User: The target is a four helix bundle protein from Flavobacteriales. Its helical surface mixes oily side chains with acids and amides, so a binder has to cover the first without stranding the others away from hydrogen-bond partners. How does a nanobody manage that?

Target: MPSIKFLKKEINNSIGEIIEDVYTWQLSNPNSDLKKSDLIIDKAISVFDDLILKIHKNRKEGKNNGFKIIKEDLNSAIVELNNSLSKLS

Starting nanobody: QVQLQESGGGLVQAGGSLRLSCAASRSSGIIIITNWYRQPPGMQRELVATIKRSGSTEYADSVKGRFTISRDRARNTVYLQMNSLKPEDTGVYYCNAYVWLSSGRLAEGYWGQGTQVTVSS

Co-folded model of the target and the binder:
């Protein structure tokens, strides 16, 4: 099982990539409505906060396979966020 | 990297209004969430209002209906309109921003230096 440090780094990097992709889209589309793309950023941050809370909760409760479940939740969220991003163009 | 500067505080009578401003410096970061906190005399700092990047807002129960948070994206400034002020609204008001840095680091909280609001009866 990966360490807490490694898992937090994966969450940070995956969520960060989404935020940067959205920001790049916004810079390339200055005349477009920003509401939908801003909502993707809001969702990305919500996912980050939720997963960090789940890490802390798993540390205190000591649940088996907790980090595996958190990693699966991250992967599912990233798929959903990328789908939302693809719909902007 | 992001510098936040609050302004608009002062002395006002109960029932009055003030508008606080939080201006963010141009930087390499993306501001995602902006919060207003306040610290009443002798008490802990408490969250007052939040605005997310989409414009979604949340408020502490004690200020709902009286305070409005808003954003001017072009001026990189967040406002807190405070109406129907009460003596219990007295305190130092702090702007706090959750920022994604261009270096690929996740957002960190940045704080302004605070602006004093005093509501007299």
């Amino acid at each position: 099982m990966p360490s807490i440090k490694f898992l937090k780094k994966e969450i940070n990097n995956s969520i960060g990539e989404i935020i940067e992709d959205v920001y790049t889209w916004q810079l390339s589309n200055p005349n477009s409505d920003l509401k939908k793309s801003d909502l993707i950023i809001d969702k990305a941050i919500s996912v980050f906060d939720d997963l960090i809370l789940k890490i802390h909760k798993n540390r205190k409760e000591g649940k088996n396979n907790g980090f595996k479940i958190i990693k699966e939740d991250l992967n599912s969220a990233i798929v959903e966020l990328n789908n939302s991003l693809s719909k902007l163009s | 990297q992001v510098q936040l500067q609050e302004s608009g505080g002062g002395l006002v009578q109960a029932g009055g209004s003030l508008r606080l401003s939080c201006a963010a410096s141009r930087s390499s970061g993306i501001i995602i969430i902006t919060n207003w906190y306040r610290q009443p005399p002798g008490m802990q700092r408490e969250l007052v209002a939040t605005i997310k990047r989409s414009g979604s807002t949340e408020y502490a129960d004690s200020v709902k209906g009286r305070f409005t948070i808003s954003r001017d994206r072009a001026r990189n400034t967040v406002y807190l309109q405070m109406n129907s002020l009460k003596p219990e609204d007295t305190g130092v008001y702090y702007c706090n921003a959750y920022v994604w840095l261009s270096s690929g680091r996740l957002a960190e909280g940045y704080w302004g230096q605070g602006t004093q609001v005093t509501v007299s009866s």

Reply: It has to match both shape and polarity. All structures and binding changes here are computed predictions, not observations. Numbering runs sequentially along each chain and follows no antibody scheme.

User: The first trial is G104V in CDR3, where the backbone of Gly104 hydrogen-bonds to target Asn12. Is the binder predicted to bind more or less avidly?

Reply: More avidly, the prediction suggests, so this becomes the current lead. Val104 makes no lasting target contact. Binder Ser102 gains a hydrogen bond to target Glu20, while binder Leu106 loses its bond to target Asn12 and its contact with Phe48. Valine, less flexible than glycine, may reshape the loop.

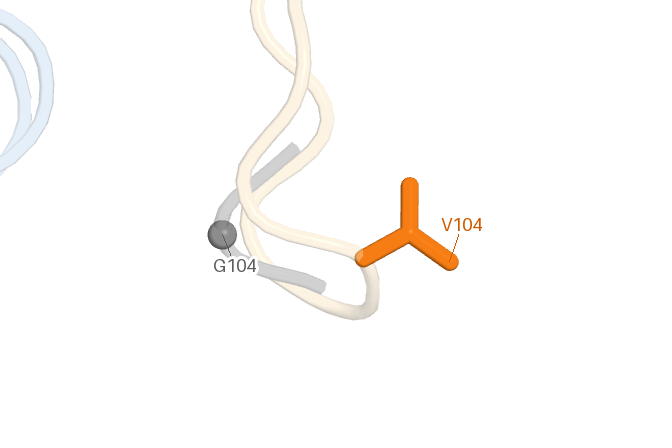
G104V, with the old binder overlaid on the new pose and no target residue near enough to draw; close-ups show old side chains gray, new ones orange and target residues blue. Throughout, dashed lines are the polar contacts of just the one model drawn; the text counts only contacts that most of the models share.

User: In CDR2, Arg53 hydrogen-bonds to target Gln26 and, through its backbone, Asp42. It also lies against Ile41 and Asp38, forming a salt bridge with the latter. What is the predicted impact of R53Y?

Reply: Computed binding strength increases, and the swap is kept. Tyr53 preserves all those contacts except the salt bridge. Its rigid ring may cover target Ile41 better while its hydroxyl still reaches Gln26.

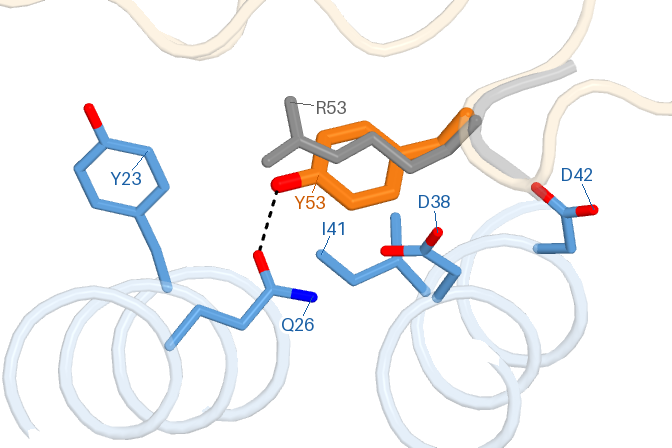
R53Y beside target Tyr23, Gln26, Asp38, Ile41 and Asp42.

User: Ile30 in CDR1 rests on target Ile19 and Tyr23. Will I30T let the modelled binder engage more strongly?

Reply: No, far less strongly in the prediction, so isoleucine stays. Thr30 touches and hydrogen-bonds to target Tyr23 but leaves Ile19, and binder Tyr53 loses its bond to target Gln26. A small polar residue probably covers this oily patch poorly.

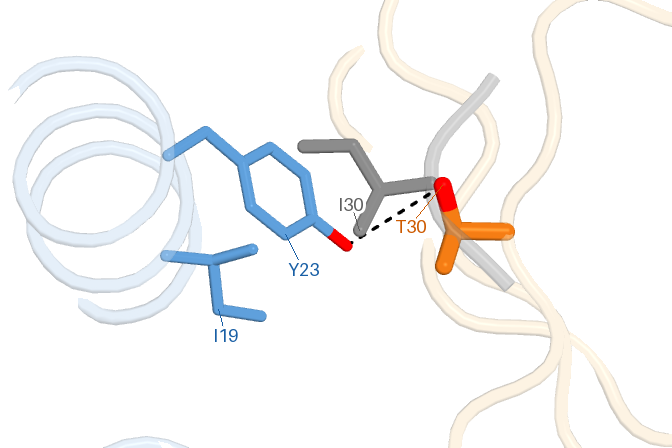
I30T beside target Ile19 and Tyr23.

User: Tyr98 in CDR3 touches target Ile45 in the starting design but has no consistent partner in the current lead. Does Y98I make a weaker predicted binder?

Reply: No, a stronger one is predicted, and Ile98 joins the current lead. It has no consistent partner either, so the contacts leave the gain unexplained.

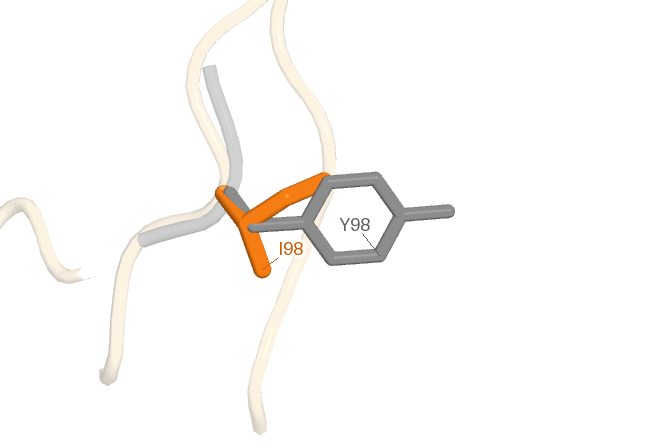
Y98I, with no target residue near enough to draw.

User: Ser102 in CDR3 sits against target Glu20. After S102N, is modelled binding more or less avid?

Reply: Less avid, by the prediction, so serine remains. Asn102 only grazes target Glu20, and binder Trp100 stops packing against that residue. The larger amide may fit this spot poorly.

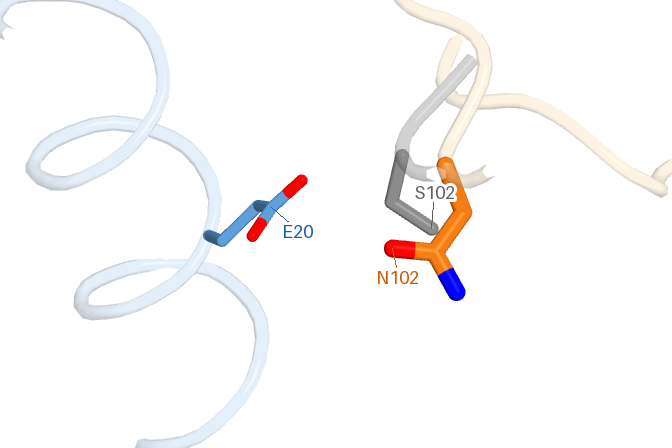
S102N beside target Glu20.

User: Arg105 in CDR3 hydrogen-bonds to target Asn12 and Asn13 and forms a salt bridge with Glu20. Identify the predicted impact of R105Q.

Reply: Predicted binding strength decreases, and the swap is dropped. Gln105 keeps only the backbone bond to target Asn12. Shorter and neutral, glutamine probably lacks the reach for Asn13, and it has no charge to offer Glu20.

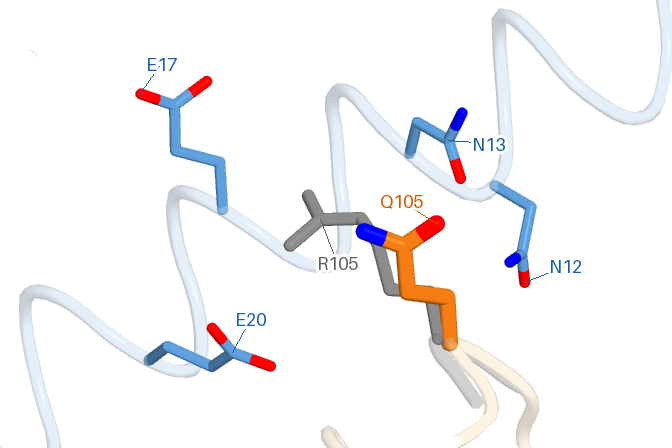
R105Q beside target Asn12, Asn13, Glu17 and Glu20.

User: Back at binder Ile30, which spans target Ile19 and Tyr23, will I30L give stronger computed engagement?

Reply: No, computed engagement is weaker, and Ile30 stays. Leu30 reaches target Tyr23 but not Ile19. Leucine is similarly oily and equal in size, so isoleucine's branching near the backbone likely matters.

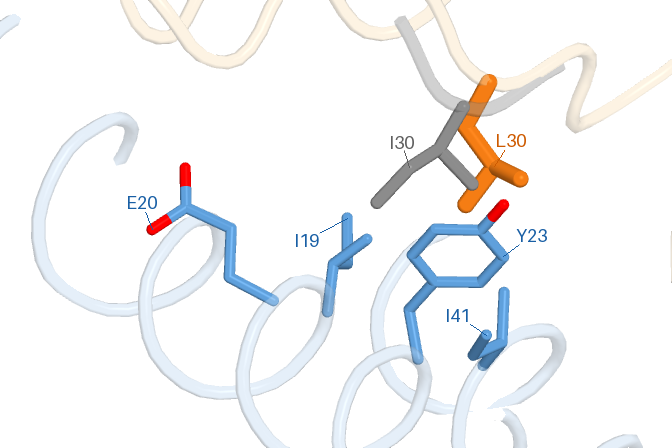
I30L beside target Ile19, Glu20, Tyr23 and Ile41.

User: Does S102H, replacing the binder's serine against target Glu20, weaken predicted binding?

Reply: Yes, it is predicted to be weaker and is set aside. His102 lies against target Tyr23 instead of Glu20, and binder Ile30 slips off target Ile19. The ring may be too bulky for serine's place.

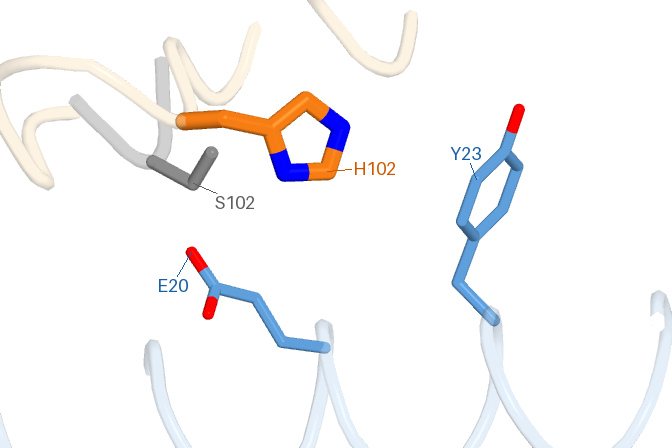
S102H beside target Glu20 and Tyr23.

User: Binder Tyr53 bonds to target Gln26 and Asp42 while covering Asp38 and Ile41. After Y53H, should we expect more or less avid binding?

Reply: Far less avid binding is expected, so tyrosine stays. No reliable bound arrangement emerges, which leaves no contacts to interpret. Histidine may be too short to span the same residues.

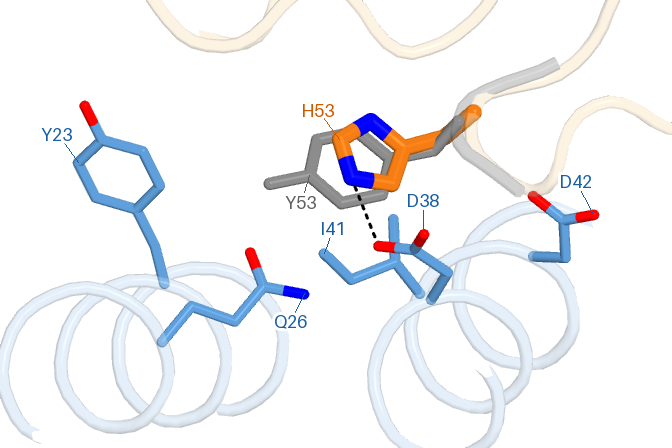
Y53H beside target Tyr23, Gln26, Asp38, Ile41 and Asp42.

User: Y53R replaces that same tyrosine, the partner of target Gln26, with the original arginine. What happens to computed binding strength?

Reply: Computed strength decreases, and the current lead stands. Arg53 keeps the hydrogen bonds and packing and regains the salt bridge to target Asp38. As in the earlier comparison, the ring's fit seems to outweigh that charge pair.

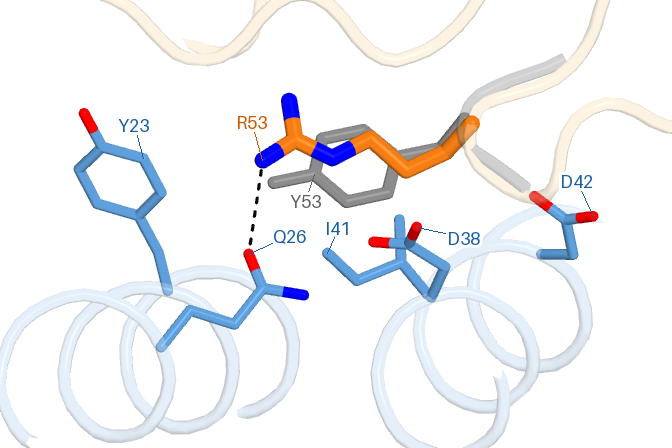
Y53R beside target Tyr23, Gln26, Asp38, Ile41 and Asp42.

User: Y53F removes the hydroxyl from binder Tyr53, which contacts target Gln26, Asp38, Ile41 and Asp42. Will the modelled binder engage more strongly?

Reply: No, far less strongly as modelled, so the swap is discarded. Phe53 retains the packing and the backbone bond, losing only the hydrogen bond to target Gln26. That points to the hydroxyl as a major contributor.

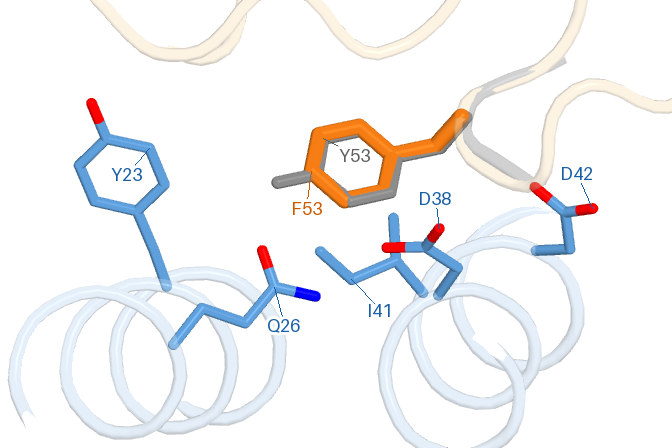
Y53F beside target Tyr23, Gln26, Asp38, Ile41 and Asp42.

User: Ile32 in CDR1 leans on target Ile45. Does I32F make a weaker binder in the prediction?

Reply: Yes, a weaker one is predicted, so Ile32 remains. Phe32 reaches target Ile19 as well as Ile45, but binder Ile30 and Trp100 both lose Ile19, and binder Ser54 loses target Leu39. The ring probably crowds out its neighbors.

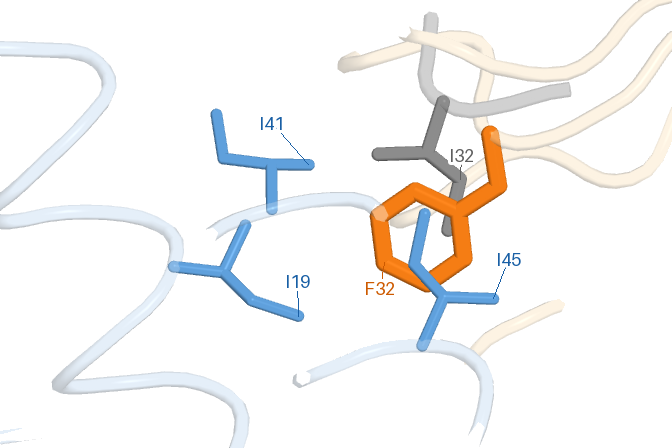
I32F beside target Ile19, Ile41 and Ile45.

User: After S102T, again at the binder's serine touching target Glu20, is predicted binding more or less avid?

Reply: Apparently neither; predicted binding looks about the same, and serine is retained. Thr102 still touches target Glu20, suggesting that a small hydroxyl-bearing residue suits this spot. Packing of binder Ile30 on target Ile19 and of binder Trp100 on target Glu20 is lost, so those losses alone probably cannot explain other outcomes.

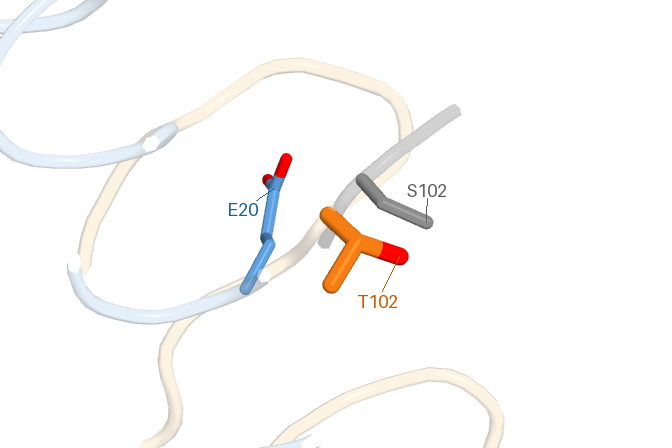
S102T beside target Glu20.

User: Ser54 in CDR2 nestles against target Asp38 and Leu39, bonding to Asp42 through both backbone and side chain. Identify the modelled impact of S54A.

Reply: Modelled binding strength is essentially unaffected, and the current lead stays. Ala54 keeps the packing and the backbone bond, so the hydroxyl's bond to target Asp42 appears dispensable.

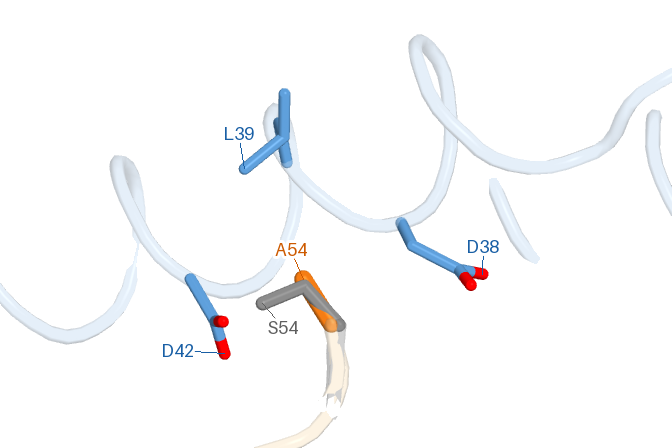
S54A beside target Asp38, Leu39 and Asp42.

User: Will Y53L, replacing the binder's ring that covers target Ile41 and bonds to Gln26, strengthen predicted engagement?

Reply: No, predicted engagement is much weaker, and Tyr53 stays. The binder cannot be placed with any certainty. Leucine could plausibly cover an oily surface, but it has no polar tip for target Gln26.

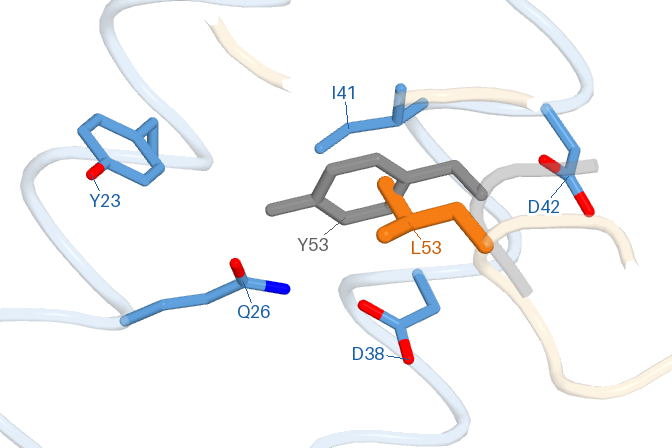
Y53L beside target Tyr23, Gln26, Asp38, Ile41 and Asp42.

User: Does Y53W, at the same binder tyrosine between target Gln26 and Ile41, weaken computed binding?

Reply: Yes, computed binding is far weaker, so the swap is dropped. Trp53 touches target Tyr23, Asp38 and Ile41 and hydrogen-bonds to Asp38, but the bonds to Gln26 and Asp42 disappear. The larger ring seemingly cannot reproduce tyrosine's geometry.

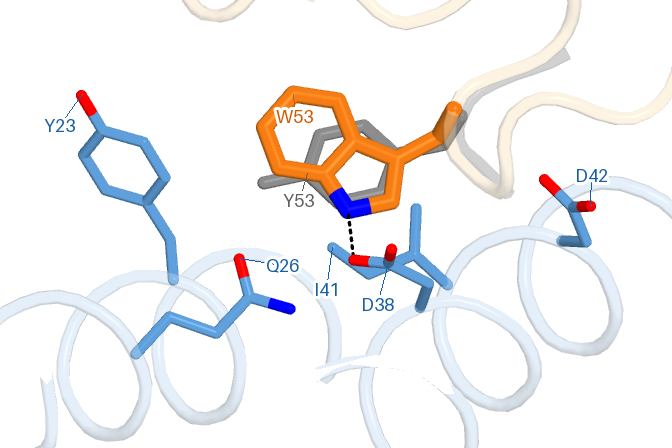
Y53W beside target Tyr23, Gln26, Asp38, Ile41 and Asp42.

User: S54T adds a methyl group to binder Ser54, which meets target Asp38, Leu39 and Asp42. Is binding expected to be more or less avid?

Reply: Far less avid, the prediction suggests, and serine stays. There is no dependable pose to inspect. Since alanine is tolerated, threonine's branch may collide with the target helix.

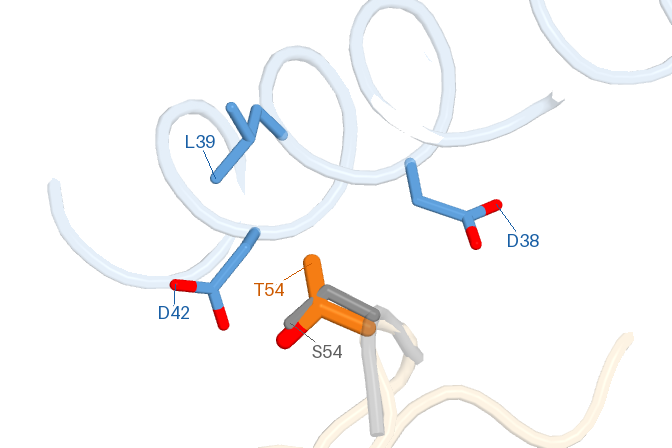
S54T beside target Asp38, Leu39 and Asp42.

User: I32G removes the binder side chain resting on target Ile45. What is its predicted impact?

Reply: Predicted binding strength decreases sharply, so Ile32 is kept. The bound arrangement is uncertain, but glycine likely leaves oily surface uncovered and loosens CDR1.

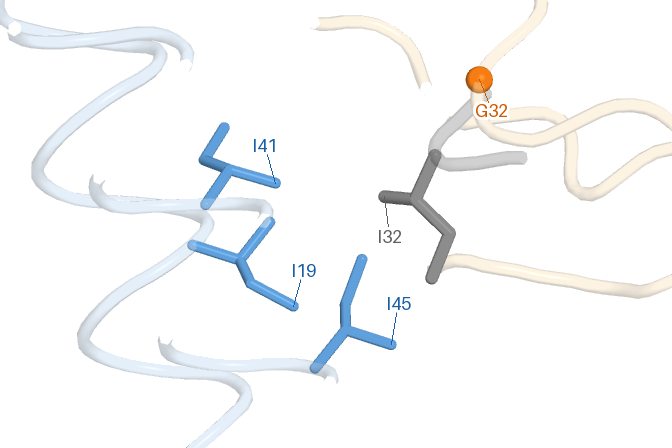
I32G, overlaid on the earlier design's pose, beside target Ile19, Ile41 and Ile45.

User: Which design comes out best overall?

Reply: The one carrying G104V, R53Y and Y98I. It is predicted to bind far better than the start, with a confidently modelled interface.

Final nanobody: QVQLQESGGGLVQAGGSLRLSCAASRSSGIIIITNWYRQPPGMQRELVATIKYSGSTEYADSVKGRFTISRDRARNTVYLQMNSLKPEDTGVYYCNAIVWLSSVRLAEGYWGQGTQVTVSS

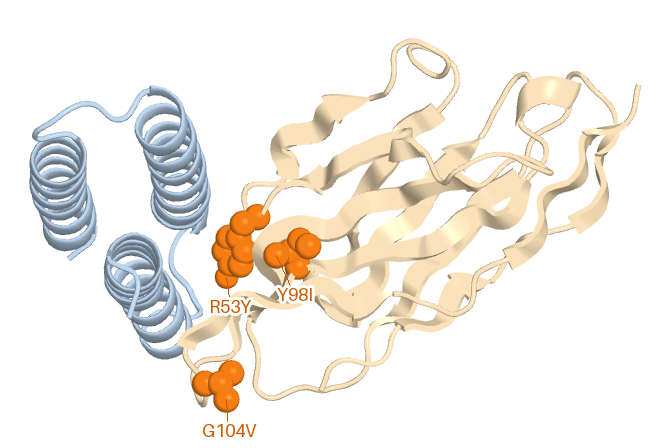
The final complex, with the target pale blue, the binder pale orange and side chains that differ from the start as orange spheres.

User: What does this target want from a binder?

Reply: In CDR2, the predictions favor Tyr53, whose ring covers target Asp38 and Ile41 while its hydroxyl reaches Gln26. Arginine keeps that bond at some cost, and every other replacement tried fares far worse. Binder position 54 should stay small, as serine or alanine, with its backbone bonded to target Asp42.

In CDR1, they favor isoleucine at 30 and 32, over target Ile19, Tyr23 and Ile45. In CDR3, they favor serine or threonine at 102 and the long, positive Arg105 for target Asn13 and Glu20. Binder Trp100 covers target Asn12, Gly16, Ile19 and Glu20, though no swap tests it. Binder Val104 and Ile98 help without lasting target contacts.

The predictions argue against extra bulk at binder positions 32, 54 and 102, against shrinking or reshaping Ile30 and Ile32, and against giving up the polar reach of Tyr53 or Arg105.